# Nanobody mutations against a YgiT-type zinc finger protein

The target was the YgiT-type zinc finger protein from *Xaviernesmea rhizosphaerae*.

Target sequence: MLAKAPRLSTANEFGALIRVRCHGCRTRRHYRPLDLIAVFDNIPVLDLAPRFRCQKCSSAEFVQAEIWLPWPNEWPGLEIRELVRVDTVRRPVWKDVKV

Starting nanobody, numbered sequentially along its chain: QVQLQESGGGLVQAGGSLRLSCAASGNTSSILLNGWYRQAPGKERELVASISSGGSTNYADSVKGRFTISRDNAKNTVYLQMNSLKPEDTAVYYCAALVSVNDGSGRPVAVQFLYWGQGTQVTVSS

The predicted pose of the binder on its target:
Amino acid sequence: MLAKAPRLSTANEFGALIRVRCHGCRTRRHYRPLDLIAVFDNIPVLDLAPRFRCQKCSSAEFVQAEIWLPWPNEWPGLEIRELVRVDTVRRPVWKDVKV
Amino acid sequence: QVQLQESGGGLVQAGGSLRLSCAASGNTSSILLNGWYRQAPGKERELVASISSGGSTNYADSVKGRFTISRDNAKNTVYLQMNSLKPEDTAVYYCAALVSVNDGSGRPVAVQFLYWGQGTQVTVSS
């Protein structure tokens, strides 16, 4: 029997959210797994923490990400940070040629 | 450190029923979620049903109304009742558990792992 680090898709399959929290200042945010996949691809949940900075601490040192499934009575009124879009930028590559 | 053992698979005629069991042992108090996945030949593994420690359930659209997941916490056993079975339900069924453990680092937040059973074959003949 093999234990594996769960990925963002694991959380999506279970209908769970991703909780990102800072233990130093006790702030927290909840995300939909599909939104995070759109930003970071299907990475392990434990790899999310370095991608975040606590806005109060300005550091990832105390940041932790975990799969979290609200109890049924916790869903009403729950605040979720929702992805609006992922922007892309164009980066041109040039070469010189003689005509 | 969680071990999962499936049982109850087998051969059944279409329209029939089977009940799968997943017995958990080891550090079972740390289980947050249990799930049943399945994988048919040539297909990707898919979640069929899940149940949280609080009893919330979720089902794949293809099995809603036919399959029921339940848990007996005293026995540390999760069940999948499969009714009205169809040939397309033929697959290896895997029990999974999402477990939260402390990593020993002194951090206040636990680390999470997904544990798998070895699978049990379900074959539905037409």

All structures and outcomes here were computed by prediction, and none was measured in an experiment.

## Trial 1: S50L and R107Y

S50L in CDR2 and R107Y in CDR3 left predicted affinity about the same, so the starting design remained the current lead. Leucine at position 50 rested against the target's F14, as serine had. R107 had only grazed the target's Q64, whereas tyrosine lay against its F62. The binder's L98 gained contact with target F14 while its L47 lost it, which suggests that nonpolar contact was redistributed with little net benefit.

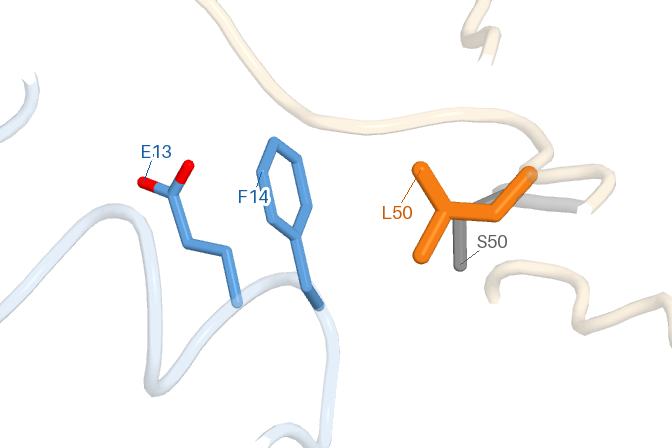
S50L beside target E13 and F14, with the old side chain in gray, the new one in orange and target residues in blue. Throughout, dashed lines are the polar contacts of just the one model drawn; the text goes by what most predictions agree on, which may be fewer bonds.

## Trial 2: N58D and L98F

With N58D in CDR2 and L98F in CDR3, the nanobody was predicted to bind far more weakly. In the current lead, L98 sat against the target's P6 and I67, and N58 skirted its E13, F14 and G15. The variant could not be placed reliably, so its contacts were unknown. Phenylalanine may have been too bulky for the site, and aspartate may have been repelled by target E13.

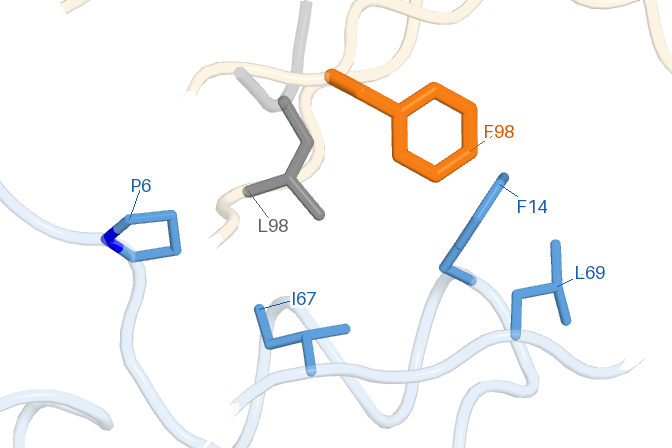
L98F with target P6, F14, I67 and L69.

## Trial 3: P108Q and F113E

The CDR3 mutations P108Q and F113E made little difference to predicted affinity and were not kept. Glutamine gave up the proline's contact with target H23 and found no stable replacement. Glutamate still lay against target A3, as phenylalanine had. Neither the proline contact nor the aromatic ring appeared essential.

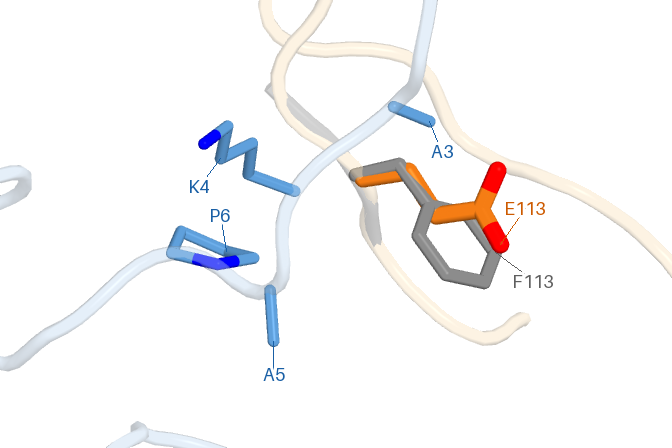
F113E with target A3, K4, A5 and P6.

## Trial 4: L98V and L114F

Predicted affinity was far lower with L98V and L114F, both in CDR3. L114 had touched the target's F14 and formed a backbone-to-backbone hydrogen bond with its K4, while L98 had met its P6 and I67. No dependable binding arrangement emerged for the variant. Shortening one leucine and enlarging the other may have spoiled a close hydrophobic fit, although either mutation alone could have been responsible.

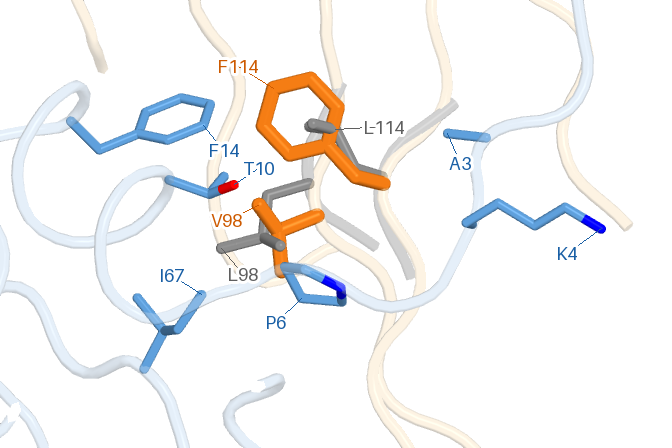
L114F and L98V with target A3, K4, P6, T10, F14 and I67.

## Trial 5: L98F and F113Y

Pairing L98F with F113Y in CDR3 gave a design predicted to bind much more weakly. L98 had contacted target P6 and I67, and F113 target A3, but the variant's placement was too uncertain to follow either new side chain. L98F was shared with trial 2, which made crowding at position 98 a likelier explanation than the added hydroxyl at 113.

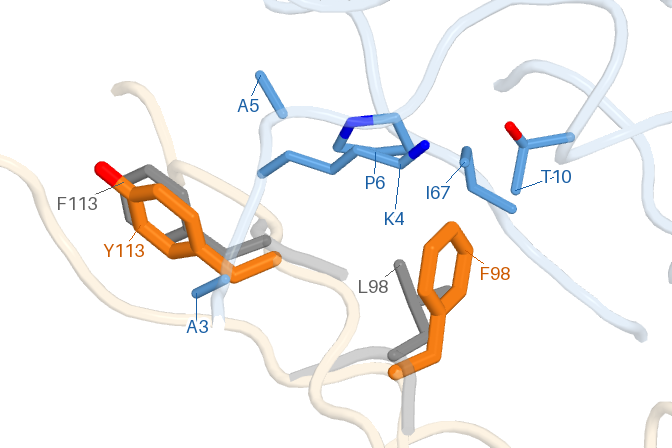
L98F and F113Y with target A3, K4, A5, P6, T10 and I67.

## Trial 6: L33D and V109Y

L33D in CDR1 and V109Y in CDR3 lowered predicted affinity sharply. L33 had leaned on the target's F14, and V109 on its H23 and Q64. The prediction did not settle on a complex for this variant. A carboxylate beside the target's aromatic ring would be costly to bury, and tyrosine might not have fitted where valine did, but the two effects could not be separated.

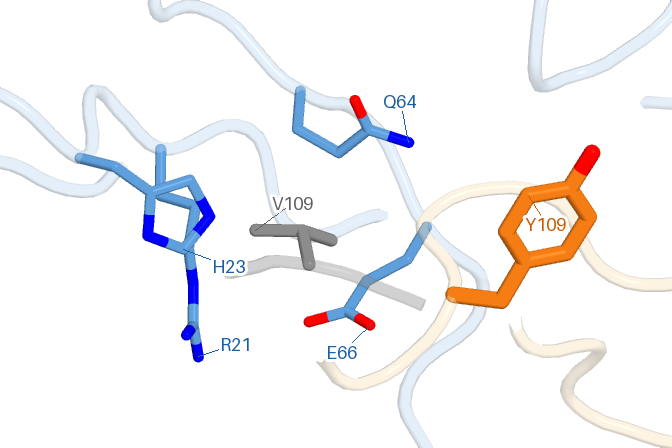
V109Y, overlaid on the earlier design's pose, with target R21, H23, Q64 and E66.

## Trial 7: L33I and A110L

With L33I in CDR1 and A110L in CDR3, the nanobody was predicted to bind more tightly, and it became the current lead. Isoleucine preserved the contact with target F14 and also reached target L69. A110 had only brushed the target's strand residue Q64, whereas L110 hydrogen-bonded to it through the binder's backbone.

Elsewhere, the binder's L98 gained contact with target F14, its P108 formed a backbone hydrogen bond to target H23, and its V109 eased away from target Q64. Better hydrophobic coverage of F14 was a plausible reason for the gain, though neither mutation was tested alone.

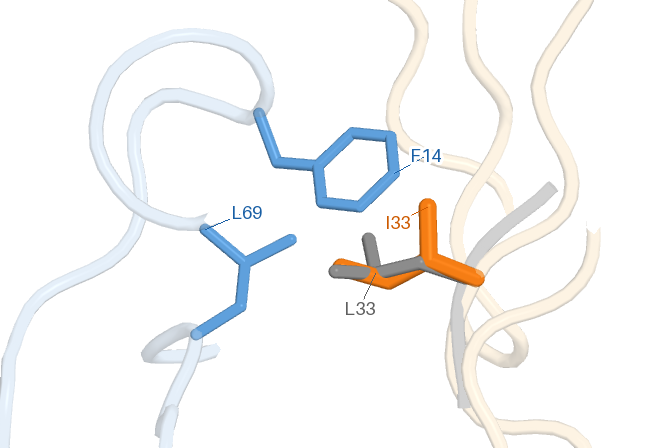
L33I with target F14 and L69.

## Trial 8: S52D and L114A

Combining S52D in CDR2 with L114A in CDR3 put predicted affinity far below that of the current lead. S52 had lain at the fringe of target L69. L114 had rested against T10 and F14 on the target's helix while bonding to the backbone of its K4. The variant yielded no trustworthy complex. Alanine was probably too short to reach the helix, and aspartate may have been unwelcome near a hydrophobic side chain.

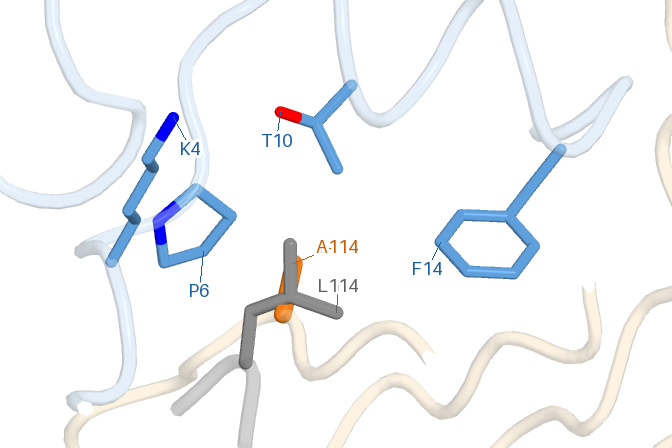
L114A with target K4, P6, T10 and F14.

## Trial 9: P108N and V111Y

The variant carrying P108N and V111Y in CDR3 was predicted to bind about as tightly as the current lead and was set aside. The backbone hydrogen bond from position 108 moved from target H23 to target R21. Tyrosine at 111, like valine, made only glancing contact with target Q64. This part of the loop seemed able to accept different side chains without profiting from them.

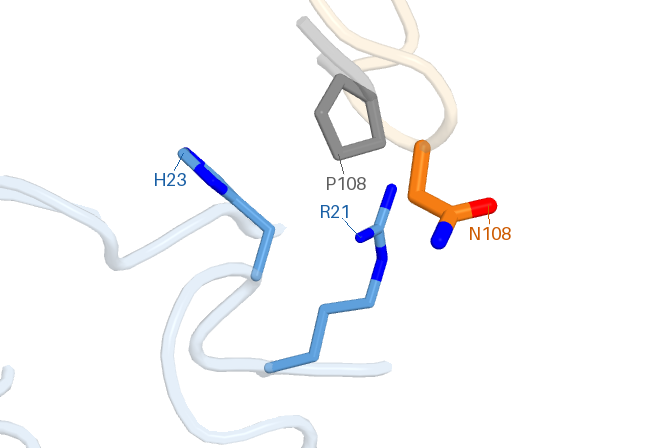
P108N with target R21 and H23.

## Trial 10: L110T and L114Q

Much weaker binding was predicted for L110T with L114Q, both in CDR3. Threonine hydrogen-bonded to target Q64, the partner of the old leucine's backbone. Glutamine kept the backbone bond to target K4 but lost contact with target T10 and F14, and the nanobody shifted in position. A polar amide was probably a poor substitute for leucine against that helix.

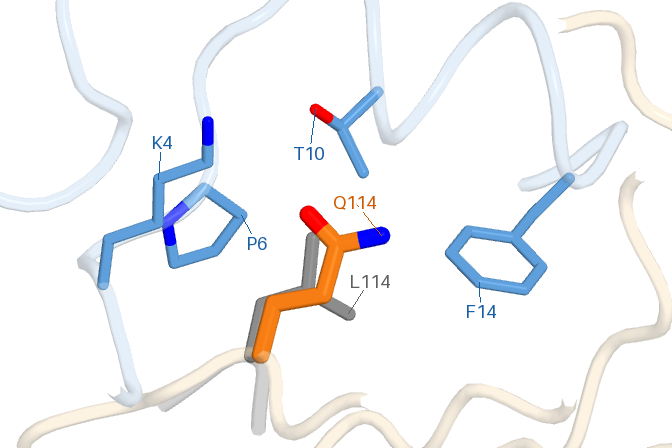
L114Q with target K4, P6, T10 and F14.

## Trial 11: V109M and Q112I

Predicted affinity fell steeply with the CDR3 pair V109M and Q112I. In the current lead, V109 only skimmed target H23 and Q64. Q112 was more engaged, lying along the target's strand at E66 and I67 and hydrogen-bonding to the I67 backbone. Isoleucine's side chain cannot form that bond, which may explain the loss, but the variant had no reliable placement in which to check.

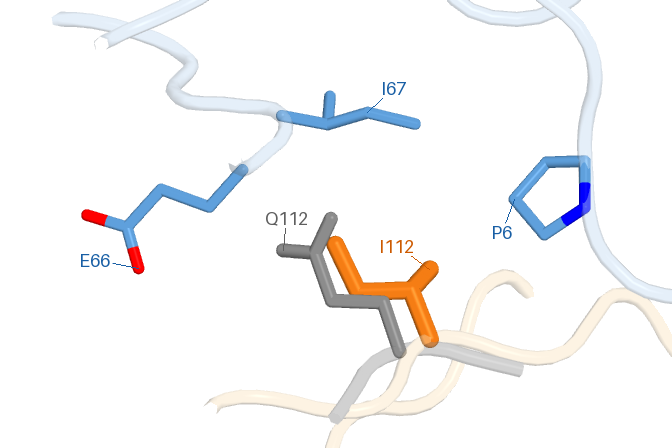
Q112I with target P6, E66 and I67.

## Trial 12: I33L and S50N

The CDR1 reversion I33L, together with S50N in CDR2, was predicted to weaken binding greatly. Leucine touched target F14 and L69 just as isoleucine had. Asparagine retained serine's contact with target F14 and added a hydrogen bond to the backbone of target E13.

Meanwhile, the binder's N58 lost its own bond to that backbone, and its L98 lost contact with target F14. The new hydrogen bond may therefore have merely displaced an existing one while the hydrophobic fit loosened. These modest changes did not fully explain the size of the drop.

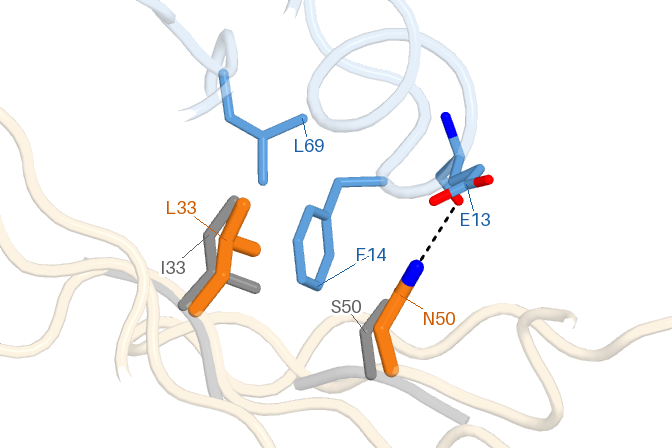
I33L and S50N with target E13, F14 and L69.

## Trial 13: L110T and L114N

L110T and L114N in CDR3 gave far lower predicted affinity. Threonine kept the backbone bond to target Q64 and added hydrogen bonds to target Q64 and E66, and the binder's Q112 gained contact with target P6. Asparagine held the backbone bond to target K4 but no longer reached target T10 or F14. As in trial 10, polar contacts along the strand apparently could not make up for losing leucine from the helix.

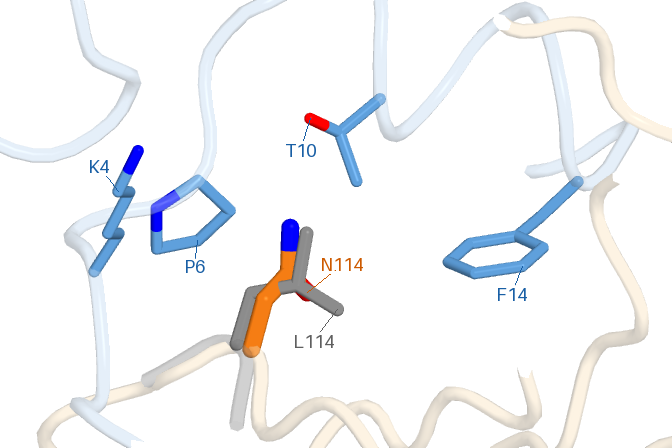
L114N with target K4, P6, T10 and F14.

## Trial 14: R107W and L110A

Predicted affinity was essentially unchanged by R107W and the reversion L110A in CDR3, and the current lead stood. Tryptophan lay against target F62, as arginine did in the lead. Alanine preserved the backbone bond to target Q64, although the binder's P108 lost its bond to target H23. The leucine side chain at 110 thus looked dispensable. That hinted at a larger role for L33I in trial 7, unless tryptophan was masking a loss here.

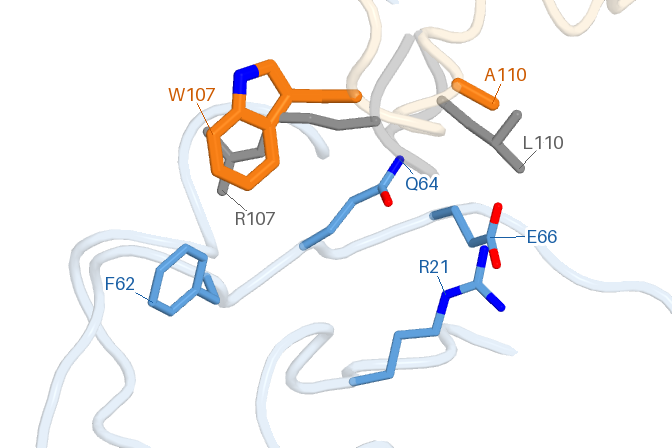
L110A and R107W with target R21, F62, Q64 and E66.

## Trial 15: L114V and Y115S

With L114V and Y115S in CDR3, the design was predicted to bind more weakly. Valine maintained the backbone bond to target K4 but fell short of target T10 and F14. Serine only brushed target L2 and A3, where tyrosine had rested on A3. The binder's L98 also lost target F14, while its P108 gained a backbone bond to target R21. Hydrophobic character at 114 seemed insufficient without leucine's reach, though removing the tyrosine may have contributed.

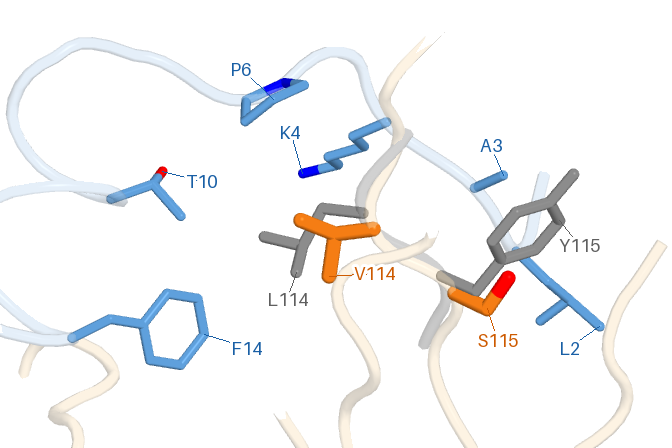
L114V and Y115S with target L2, A3, K4, P6, T10 and F14.

## Trial 16: N58K and F113Y

Predicted affinity was higher with N58K in CDR2 and F113Y in CDR3, and both joined the current lead. N58 had hydrogen-bonded to the backbone of target E13, whereas lysine lay across target E13, F14 and G15. Its long aliphatic stem could cover that surface while its positive charge complemented the glutamate, an interpretation consistent with the loss when aspartate occupied this position in trial 2.

Tyrosine at 113 remained as loosely associated with target A3, K4 and P6 as phenylalanine had been. The contacts therefore pointed toward lysine, but no variant isolated its effect.

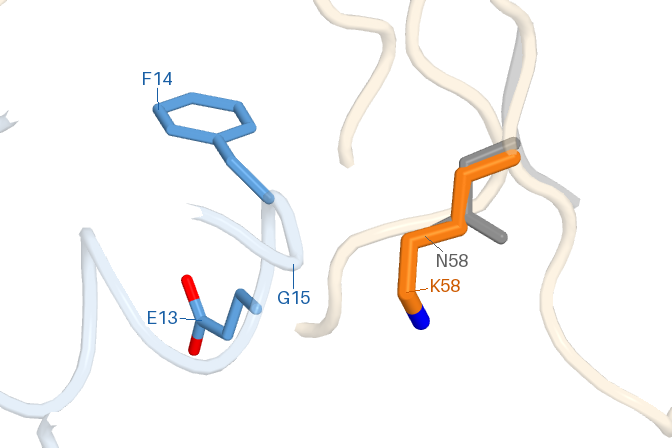
N58K with target E13, F14 and G15.

## Trial 17: Q112H and L114F

Q112H and L114F in CDR3 produced a variant predicted to bind far more weakly. Histidine kept glutamine's contacts with target E66 and I67, including the hydrogen bond, and also reached target P6. Phenylalanine retained leucine's interactions with target K4 and F14 and added target T10.

The binder's V109 gained contact with target Q64, but its framework residue W116 lost a backbone-to-backbone bond with target L2. The larger ring at 114 may have disturbed pairing with the target's N-terminal segment, which would also fit trial 4. With so much preserved, however, the contacts explained the result only in part.

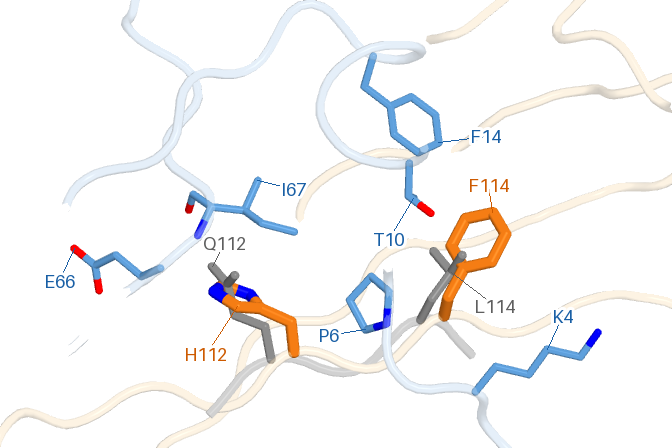
L114F and Q112H with target K4, P6, T10, F14, E66 and I67.

## The design with L33I, N58K, A110L and F113Y

The best design came from trial 16 and carried L33I, N58K, A110L and F113Y. It was predicted to bind far more tightly than the starting nanobody, with moderate confidence in the modelled interface.

Final sequence: QVQLQESGGGLVQAGGSLRLSCAASGNTSSILINGWYRQAPGKERELVASISSGGSTKYADSVKGRFTISRDNAKNTVYLQMNSLKPEDTAVYYCAALVSVNDGSGRPVLVQYLYWGQGTQVTVSS

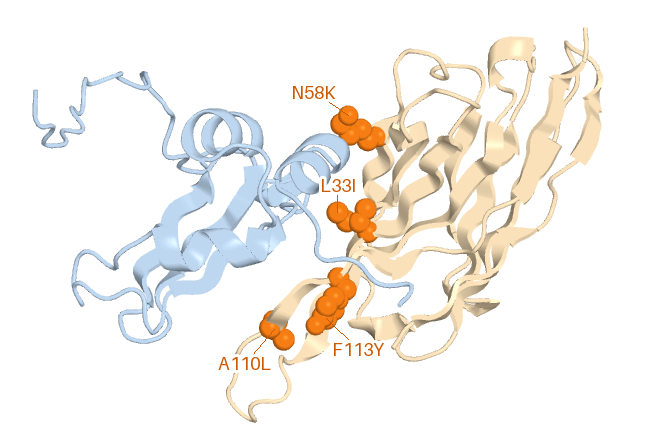
The whole final complex, with the target in pale blue, the binder in pale orange and the side chains that differ from the start as orange spheres.

## What this target wants from a binder

The predictions favored a closely fitted, mostly hydrophobic surface around the target's F14, supplied by the binder's I33, Y37, L47, S50, L98 and L114. At the neighboring target E13, they favored a design with a hydrogen bond from binder Y37 and a long, positive side chain at 58. Because mutations came in pairs, these preferences for single positions remain inferences.

Leucine appeared best suited to binder positions 98 and 114. Every variant that replaced either had lower predicted affinity, whether the substitute was smaller, aromatic or, at 114, polar. The favored design also held the target's strand through Q112 and the backbone at 110, and its N-terminal segment through Y115 and the backbones of L114 and W116. Binder positions 107, 108, 110, 111 and 113 each tolerated some change.

The predictions argued against aspartate at binder positions 33, 52 and 58, asparagine at 50, and replacing the glutamine at 112. Both variants with a larger residue at 109 also fared poorly. Above all, they disfavored giving up hydrophobic contact with the target's F14, even when new hydrogen bonds formed elsewhere.